# Nanobody variants against a Bacillota nucleotidyltransferase domain-containing protein

Target sequence: MDILTVLNSKDIIVKKITHHIELFNTFKKVYLFGSIVSKKRNPNDVDLLLIYEEFSSELLKDLDMIRTVFNQLYGLSFDLNVLSEAEEKESNFLGRLNSNYLRIK

Starting nanobody, numbered sequentially: EVQLVESGGGLVQAGGSLRLSCAASGFTFIHNPFGWYRQAPGKQRVVVASILSDGSTAYSNSVKGRFTISRDNAKNTVYLQMNSLKPEDTAVYYCAKGHSDVRGFSDRLVDYWGQGTQVTVSS

Predicted complex (target, then binder):
């Protein structure tokens, strides 16, 4: 190890998601939140917020592929939250997180 | 053939309780998420409660603390216990099977719907 920097699990997960960012093409914005961000530990489930502009059948296919690929390659299990831009604004989902989130896309 | 059959609806006075049941068949129950949606007259169908395959739950703000969603994997049945009912809870309640373990508001995330059961709360 070249340095005494300890990467936390959020940094590792961000790198993995970024490596496969094409799987998120139907989503305009991708956020990481939950205990991996706020508590800075390695939970079994990783919380994602996926924001789309227009709903399509390709979105459902992308959800299935995201879940399959990350589970098979890394053993990661995602808790997926899927909202349109309007639904996120109306619910104030991001505001309720009190800045305890990271934008990946 | 996938089937979702709701029961337990009816007429109840404000402050009362009802328990809705949804019997599911035609697919592997334990791997699938479920939800209860409701549609009041002249309104859009909206999510009330959801339960994922691991048993984790979520509720709309209007019912939080009053309603409880649960699942019995041995009986392939989803429940909605509704307490402290208000006239505003009057609606047709639908059981729904989600496409995958995903939380969201859009009914476009639902694969199959039940036929619905009427709940009427009188003042």
């Amino acid at each position: 190890m070249d340095i005494l920097t300890v990467l936390n699990s959020k940094d590792i997960i961000v790198k993995k998601i970024t490596h496969h960012i094409e799987l998120f093409n139907t989503f305009k914005k991708v956020y990481l939140f939950g205990s991996i961000v706020s508590k800075k530990r390695n939970p079994n489930d990783v919380d994602l917020l996926l924001i789309y502009e227009e709903f399509s059948s390709e979105l459902l296919k992308d959800l299935d592929m995201i879940r399959t690929v990350f589970n098979q390659l890394y053993g990661l299990s995602f808790d997926l939250n899927v909202l349109s831009e309007a639904e996120e604004k109306e619910s104030n989902f991001l505001g309720r997180l009190n800045s305890n989130y990271l934008r990946i896309k | 053939e996938v089937q979702l059959v709701e029961s337990g609806g009816g007429l109840v006075q404000a402050g009362g309780s009802l328990r809705l049941s949804c019997a599911a068949s035609g697919f592997t129950f334990i791997h699938n998420p479920f939800g209860w949606y409701r549609q009041a007259p002249g309104k859009q169908r909206v999510v009330v409660a959801s339960i994922l395959s691991d048993g984790s739950t979520a509720y709309s703000n209007s019912v939080k603390g009053r309603f409880t969603i649960s699942r019995d994997n041995a009986k392939n049945t989803v429940y909605l216990q509704m307490n402290s009912l208000k006239p505003e809870d009057t609606a047709v309640y639908y059981c729904a099977k989600g496409h995958s373990d995903v939380r969201g508001f859009s009914d476009r995330l639902v694969d199959y719907w039940g036929q619905g059961t009427q709940v009427t709360v009188s003042s």

All structures and outcomes here were computed, not measured by experiment.

## CDR3 at the target's F55 loop and nearby strand

Trial 1 made R108->E in the binder's CDR3, where the arginine rested against target F55. The binder with R108->E was a weaker predicted hit than the starting design, which remained the working design. The variant could not be placed reliably on the target. Arginine can lie flat against an aromatic ring, and a short, negative glutamate probably could not take over that role.

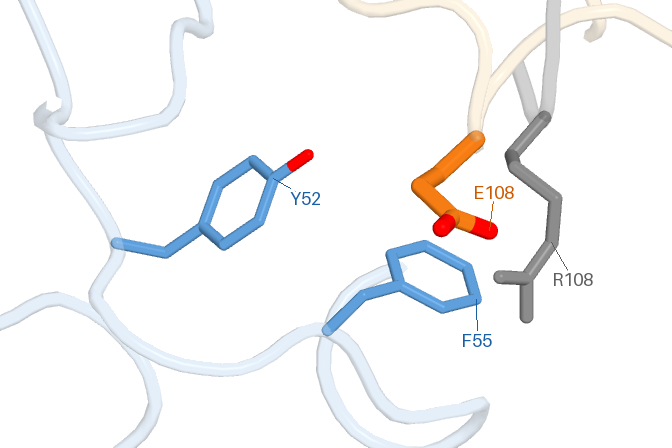
R108->E near target Y52 and F55, with the old side chain in gray, the new one in orange and target residues in blue. Throughout, dashed lines are the polar contacts of just the one model drawn; the text follows the consensus of the predictions, so the two can differ.

Trial 2 made L109->V at a leucine that only brushed target F55, L60 and V82. The substitution was predicted to be highly unfavorable for binding, and no dependable pose emerged. Such light contacts hardly explained so large a loss, although valine may have been too short to reach this hydrophobic patch.

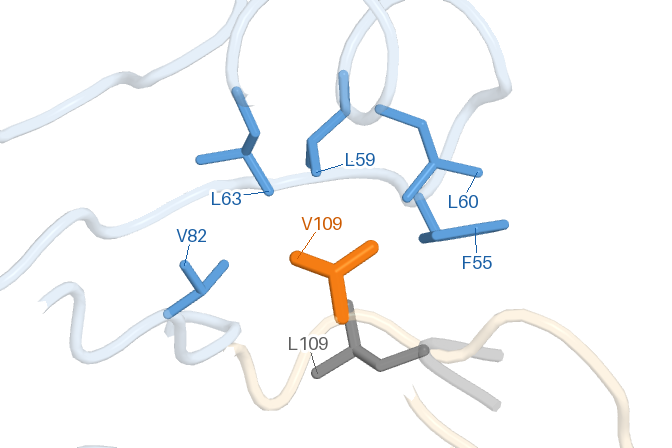
L109->V with target F55, L59, L60, L63 and V82.

Trial 3 made R103->Y, where the binder's backbone was hydrogen-bonded to the backbone of target L80 and V82. Put simply, R103->Y made the modelled binder stick less tightly. Its placement was uncertain. Backbone pairing still depends on the side chain fitting its surroundings, and a rigid ring may have fitted less well than flexible arginine.

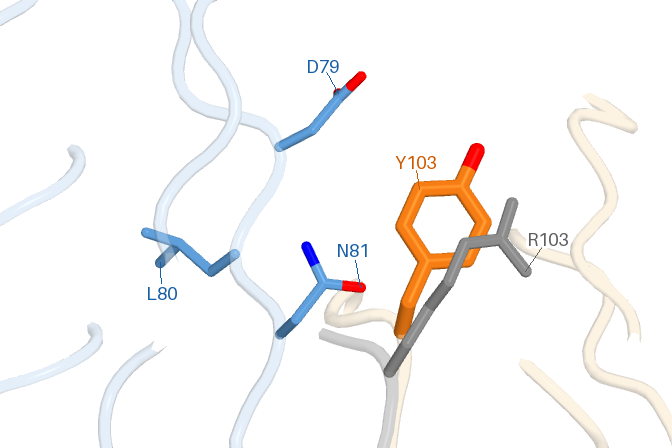
R103->Y with target D79, L80 and N81.

## CDR2 opposite target D45

Trial 4 made D54->R at a binder aspartate close to another negative charge, target D45. The computed verdict was a gain, and R54 entered the working design. It formed a salt bridge with target D45 and a hydrogen bond to target S77, while binder S100 replaced H99 as the hydrogen-bond partner of target D64. Turning repulsion into attraction was the likely benefit.

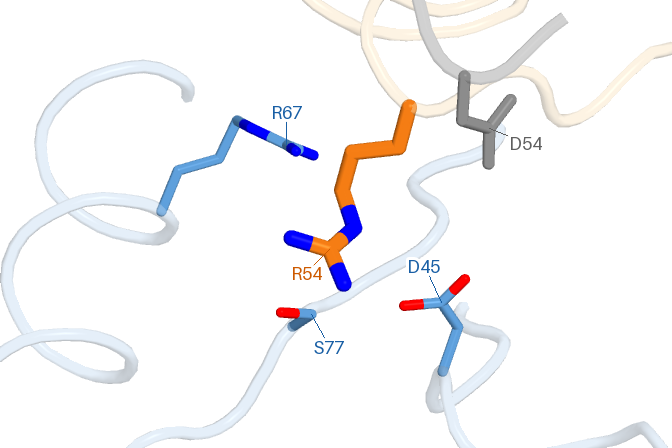
D54->R with target D45, R67 and S77.

## CDR3 along the target's L60–R67 helix and F55 loop

Trial 5 made V102->L at a valine nestled among target L63, L80 and V82. Set against the working design, the variant was a much weaker predicted binder, with no well-defined pose. Both residues are hydrophobic, so shape was the probable cause: the space between helix and strand may not have accommodated a longer side chain.

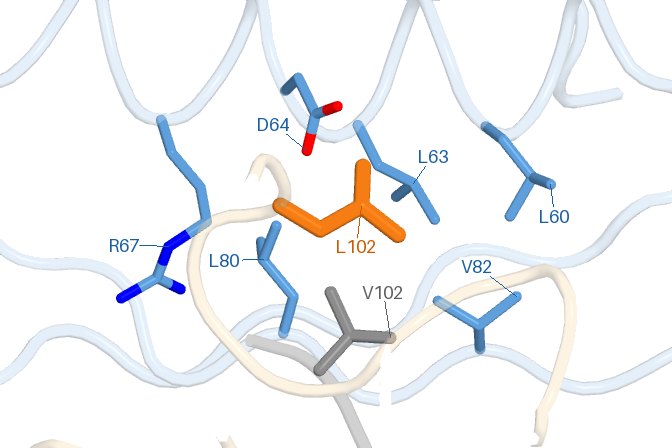
V102->L laid onto the earlier design's pose, with target L63, L80 and V82 among the residues drawn.

Trial 6 made S100->F at the serine hydrogen-bonded to target D64. With this substitution, the binder was expected to bind far less readily, and its position on the target was unresolved. Phenylalanine has no hydroxyl to offer the aspartate, and its bulk may also have crowded the helix.

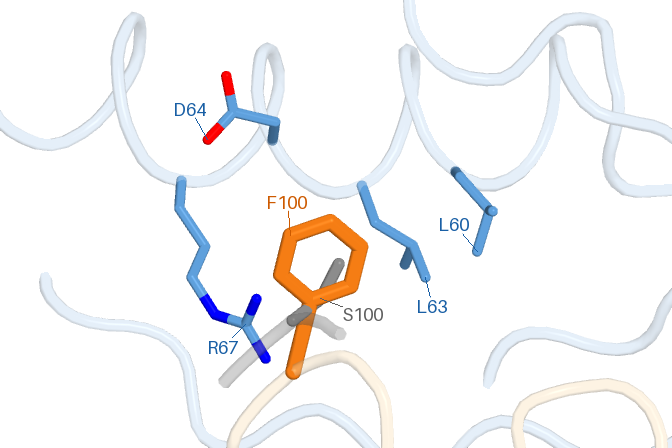
S100->F with target L60, L63, D64 and R67.

Trial 7 made H99->L, where the histidine lay against target L60. The binder with H99->L was a weaker predicted hit than the working design. Leucine only grazed L60, and the loop's contacts changed. Binder S100 lost its bond to target D64, and binder V102 left target L63. Binder S106 met target F55, while binder D101 gained a backbone bond with target L80 but approached the target's negative D79. Histidine probably helped hold the loop against the helix.

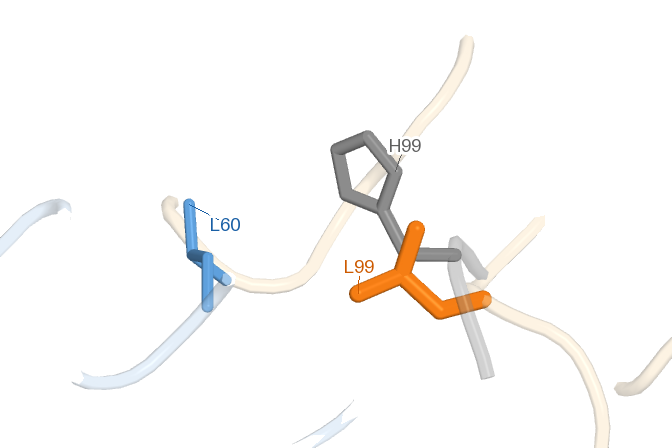
H99->L with target L60, the old binder laid onto the new pose.

Trial 8 made R108->E in the design carrying R54, where R108 still leaned on target F55. This time the substitution was predicted to be highly unfavorable for binding. Again no reliable pose was found, suggesting that the CDR2 salt bridge could not make up for losing this arginine.

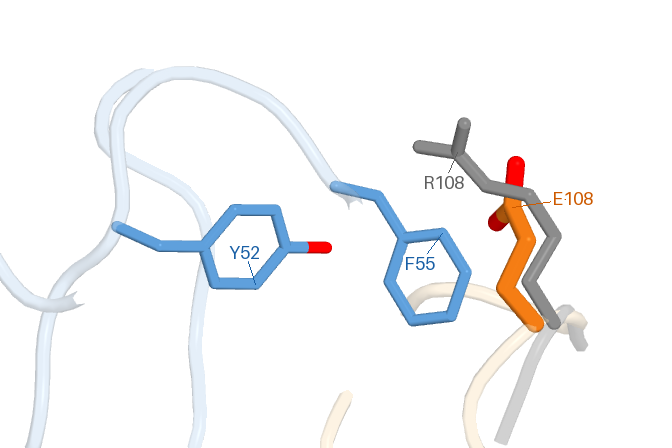
R108->E with target Y52 and F55.

Trial 9 made R108->Q, offering target F55 a neutral side chain in place of the same arginine. In short, the binder was predicted to stick less tightly. Glutamine kept the contact with F55, so contact alone seemed insufficient. Together with the glutamate results, this suggested that the ring favored arginine's broad, positively charged end.

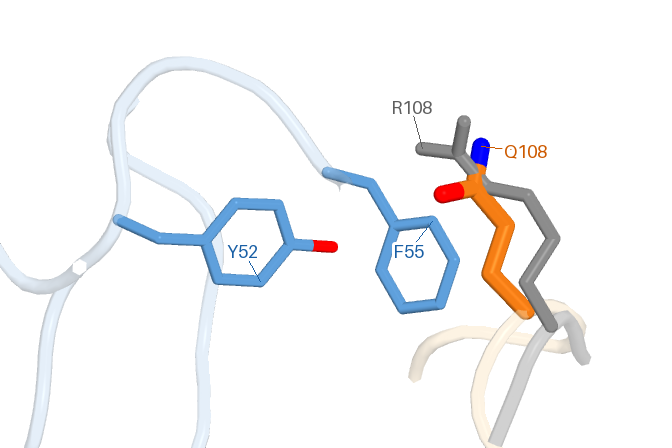
R108->Q with target Y52 and F55.

Trial 10 made D101->Q at an aspartate that lay against target R67, forming a salt bridge and a backbone hydrogen bond with it. The computed verdict was a loss. Q101 bonded backbone to backbone with target L80 instead, and binder L109 settled against target V82. Binder H99, S100 and V102 lost their respective contacts with target L60, D64 and L63. The added length, the missing charge or both may have drawn the loop off the helix.

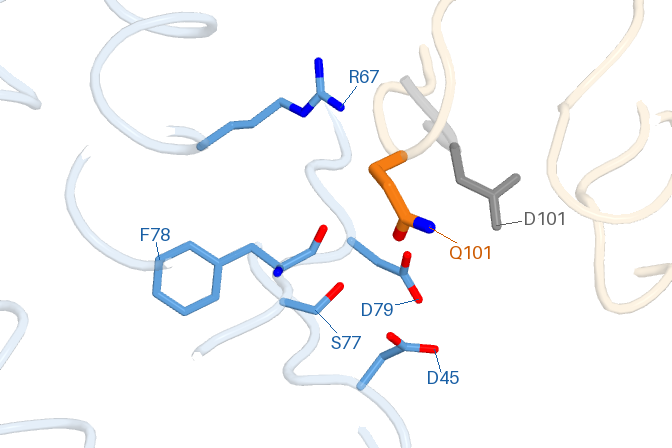
D101->Q with target D45, R67, S77, F78 and D79, the old binder laid onto the new pose.

## CDR2 and CDR3 at the target's E87–R96 surface

Trial 11 made A58->Y in CDR2, where alanine had no consistent contact with the target. Compared with the working design, the variant was a much stronger predicted binder, and Y58 was carried forward. The tyrosine lay against target F93 and hydrogen-bonded to target R96. The binder's Y59 backbone and framework N61 also bonded to R96, and N61 reached the backbone of target S91. The large side chain apparently bridged a gap and brought its neighbors into the interface.

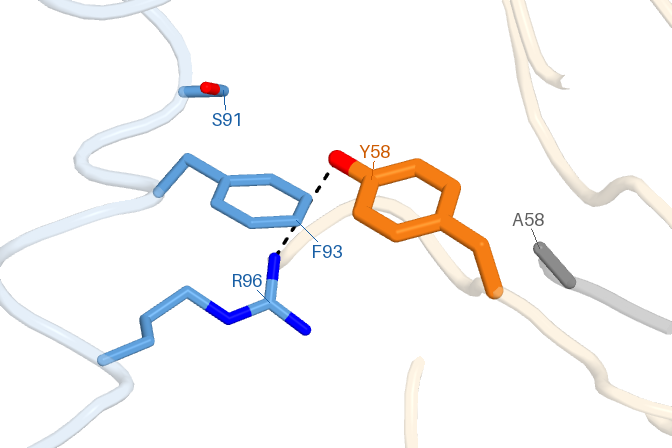
A58->Y with target S91, F93 and R96.

Trial 12 made Y58->D, replacing the tyrosine that engaged target F93 and R96. The binder was now expected to bind far less readily. Aspartate found no lasting contact, and the hydrogen bonds from binder Y59 and N61 disappeared. Although its charge complemented R96, it probably lacked the necessary reach and aromatic surface, as alanine had.

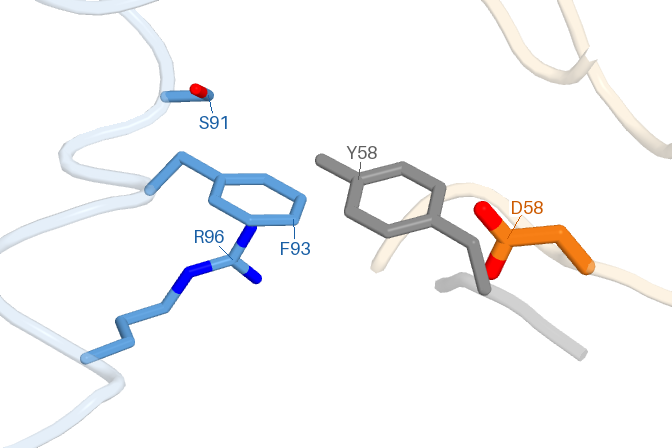
Y58->D with target S91, F93 and R96.

Trial 13 made F105->L in CDR3, where the ring sat against target L83 and E87. Put simply, the modelled binder stuck much less tightly. Leucine kept both contacts, and binder D101 gained a backbone bond to target R67. However, binder L52, Y58 and Y59 lost contacts with target D79, F93 and R96, respectively. The ring may have helped seat CDR2 as well as its own loop.

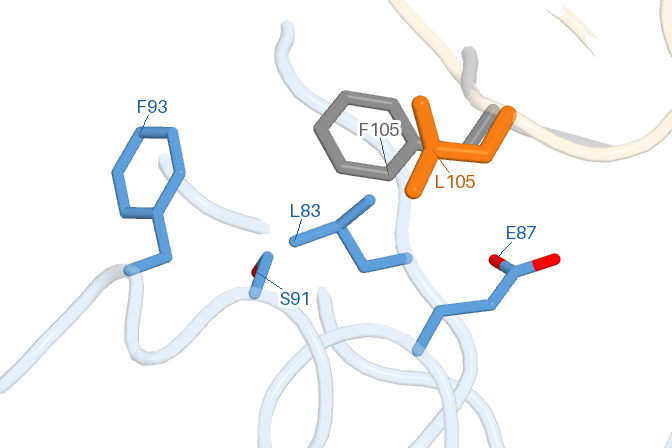
F105->L with target L83, E87, S91 and F93.

Trial 14 made S106->R at a serine whose backbone hydrogen-bonded to target E87. The predicted verdict was a large loss. Arginine lay along E87 and formed a salt bridge with target E90, and binder F105 reached target F93. However, the backbone bond to E87 was gone, as was the one from binder Y59 to target R96. Accommodating the long side chain seemingly cost more than the new charge pair returned.

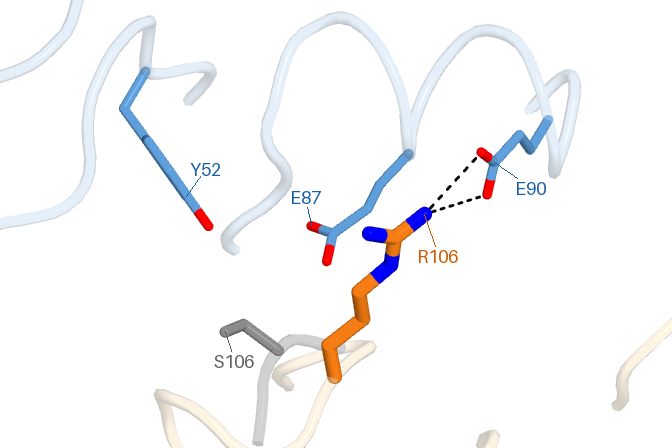
S106->R with target Y52, E87 and E90.

## CDR1 and the CDR2 face

Trial 15 made P33->S in CDR1, at a proline with no persistent target contact. Set against the working design, the variant was a stronger predicted binder, and S33 was kept. Serine did not engage the target either, and the only added contact was binder R54 resting on target S77. The contacts did not clearly explain the gain, though releasing proline's backbone constraint may have let the neighboring loops settle.

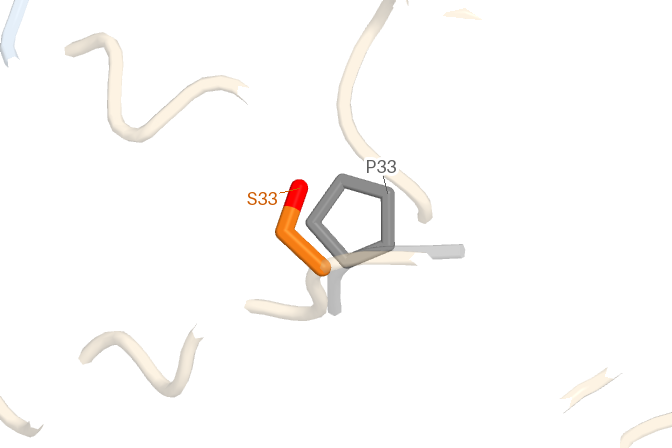
P33->S, with no target residue close enough to be drawn.

Trial 16 made S56->M in CDR2, where serine lightly touched target D79. With methionine there, the binder was expected to bind less readily. M56 met target F93 and R96, and the pose shifted. Binder L52 moved from target D79 to F93, binder Y58 moved from target F93 to E87 and E90, and binder R54 no longer rested on target S77. Methionine probably competed for the site that Y58 had occupied.

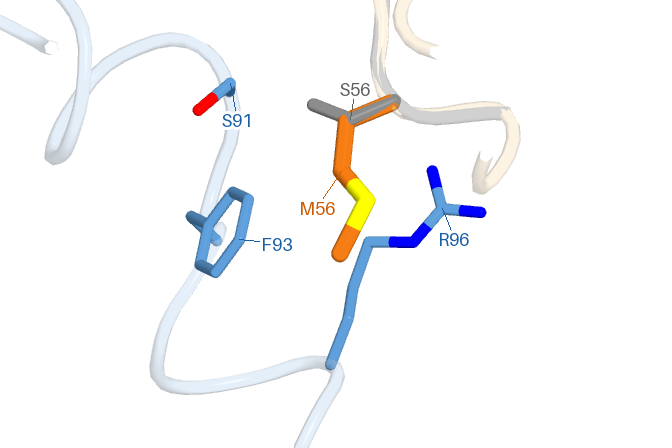
S56->M with target S91, F93 and R96, the old binder laid onto the new pose.

Trial 17 made Y59->W at a residue that bonded to target R96 through its backbone. The binder with Y59->W was a comparable predicted hit to the working design, which retained tyrosine. The backbone bond survived, and binder K64 no longer sat near the like charge of R96. An interaction made by the main chain was plausibly indifferent to which aromatic side chain it carried.

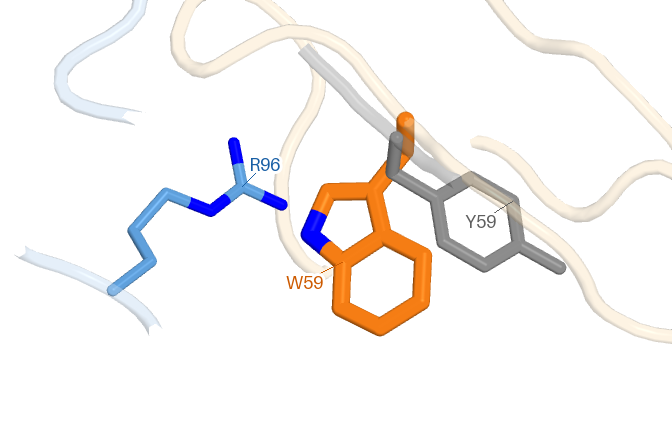
Y59->W with target R96.

## CDR3 at target R67 and L83

Trial 18 made D101->E, where the aspartate's backbone hydrogen-bonded to target R67. The substitution was predicted to be unfavorable for binding. Glutamate lay against R67 and formed a salt bridge, but the backbone bond was lost, and binder S100 switched its hydrogen bond from target D64 to R67. Since glutamine had also done worse, aspartate's shorter length seemed to matter even when the charge was preserved.

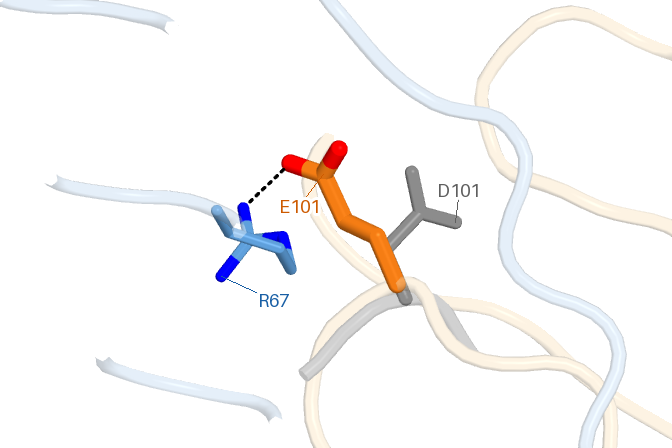
D101->E with target R67.

Trial 19 made F105->N at the ring then in contact with target L83, E87 and S91. In plain terms, the binder was predicted to stick less tightly. Asparagine kept L83 and E87 but not S91. Binder S106 lost its backbone bond to target E87, and binder S100 again traded target D64 for R67. Neither a smaller hydrophobic residue nor a polar one had matched phenylalanine, pointing to a need for its size and flat shape.

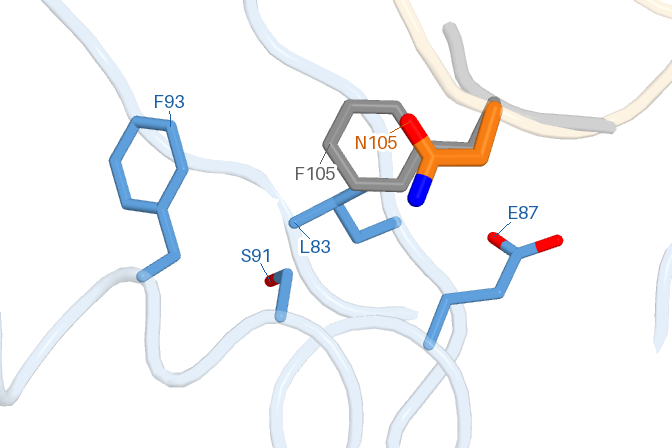
F105->N with target L83, E87, S91 and F93.

## The whole interface

The best design was the one from trial 15, carrying P33->S, D54->R and A58->Y. It ranked far above the start, and its interface was predicted with confidence.

Final sequence: EVQLVESGGGLVQAGGSLRLSCAASGFTFIHNSFGWYRQAPGKQRVVVASILSRGSTYYSNSVKGRFTISRDNAKNTVYLQMNSLKPEDTAVYYCAKGHSDVRGFSDRLVDYWGQGTQVTVSS

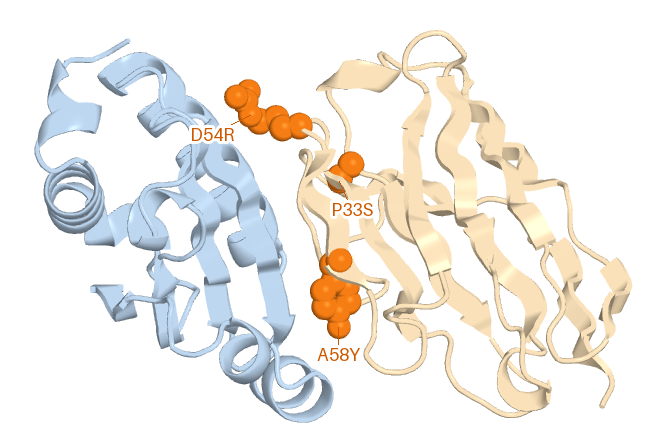
The final complex, with the target in pale blue, the binder in pale orange and the side chains that differ from the start as orange spheres.

The predictions favored a CDR3 that paired its backbone with target L80 and V82 through R103 and fitted closely on either side. Toward the target's L60–R67 helix, that meant histidine at binder position 99, a small hydrogen-bond donor at 100, a short aspartate at 101 and a compact valine at 102. Around target L83 and E87, it meant an aromatic ring at binder position 105 and a small serine at 106. At target F55, the preferred binder residues were arginine at 108 and leucine at 109.

Outside CDR3, the predictions favored a positive side chain at binder position 54 opposite target D45, and tyrosine at 58 against target F93, supported by bonds from the binder's Y59 backbone and N61 to target R96. Serine was preferred to proline at binder position 33, and position 59 tolerated tryptophan.

The predictions disfavored acidic residues at binder positions 54, 58 and 108, added bulk at 56, 100, 101, 102 and 106, smaller side chains at 105 and 109, leucine at 99 and tyrosine at 103. They also argued against adding a salt bridge or hydrophobic contact at the expense of existing backbone bonds or the seating of binder Y58.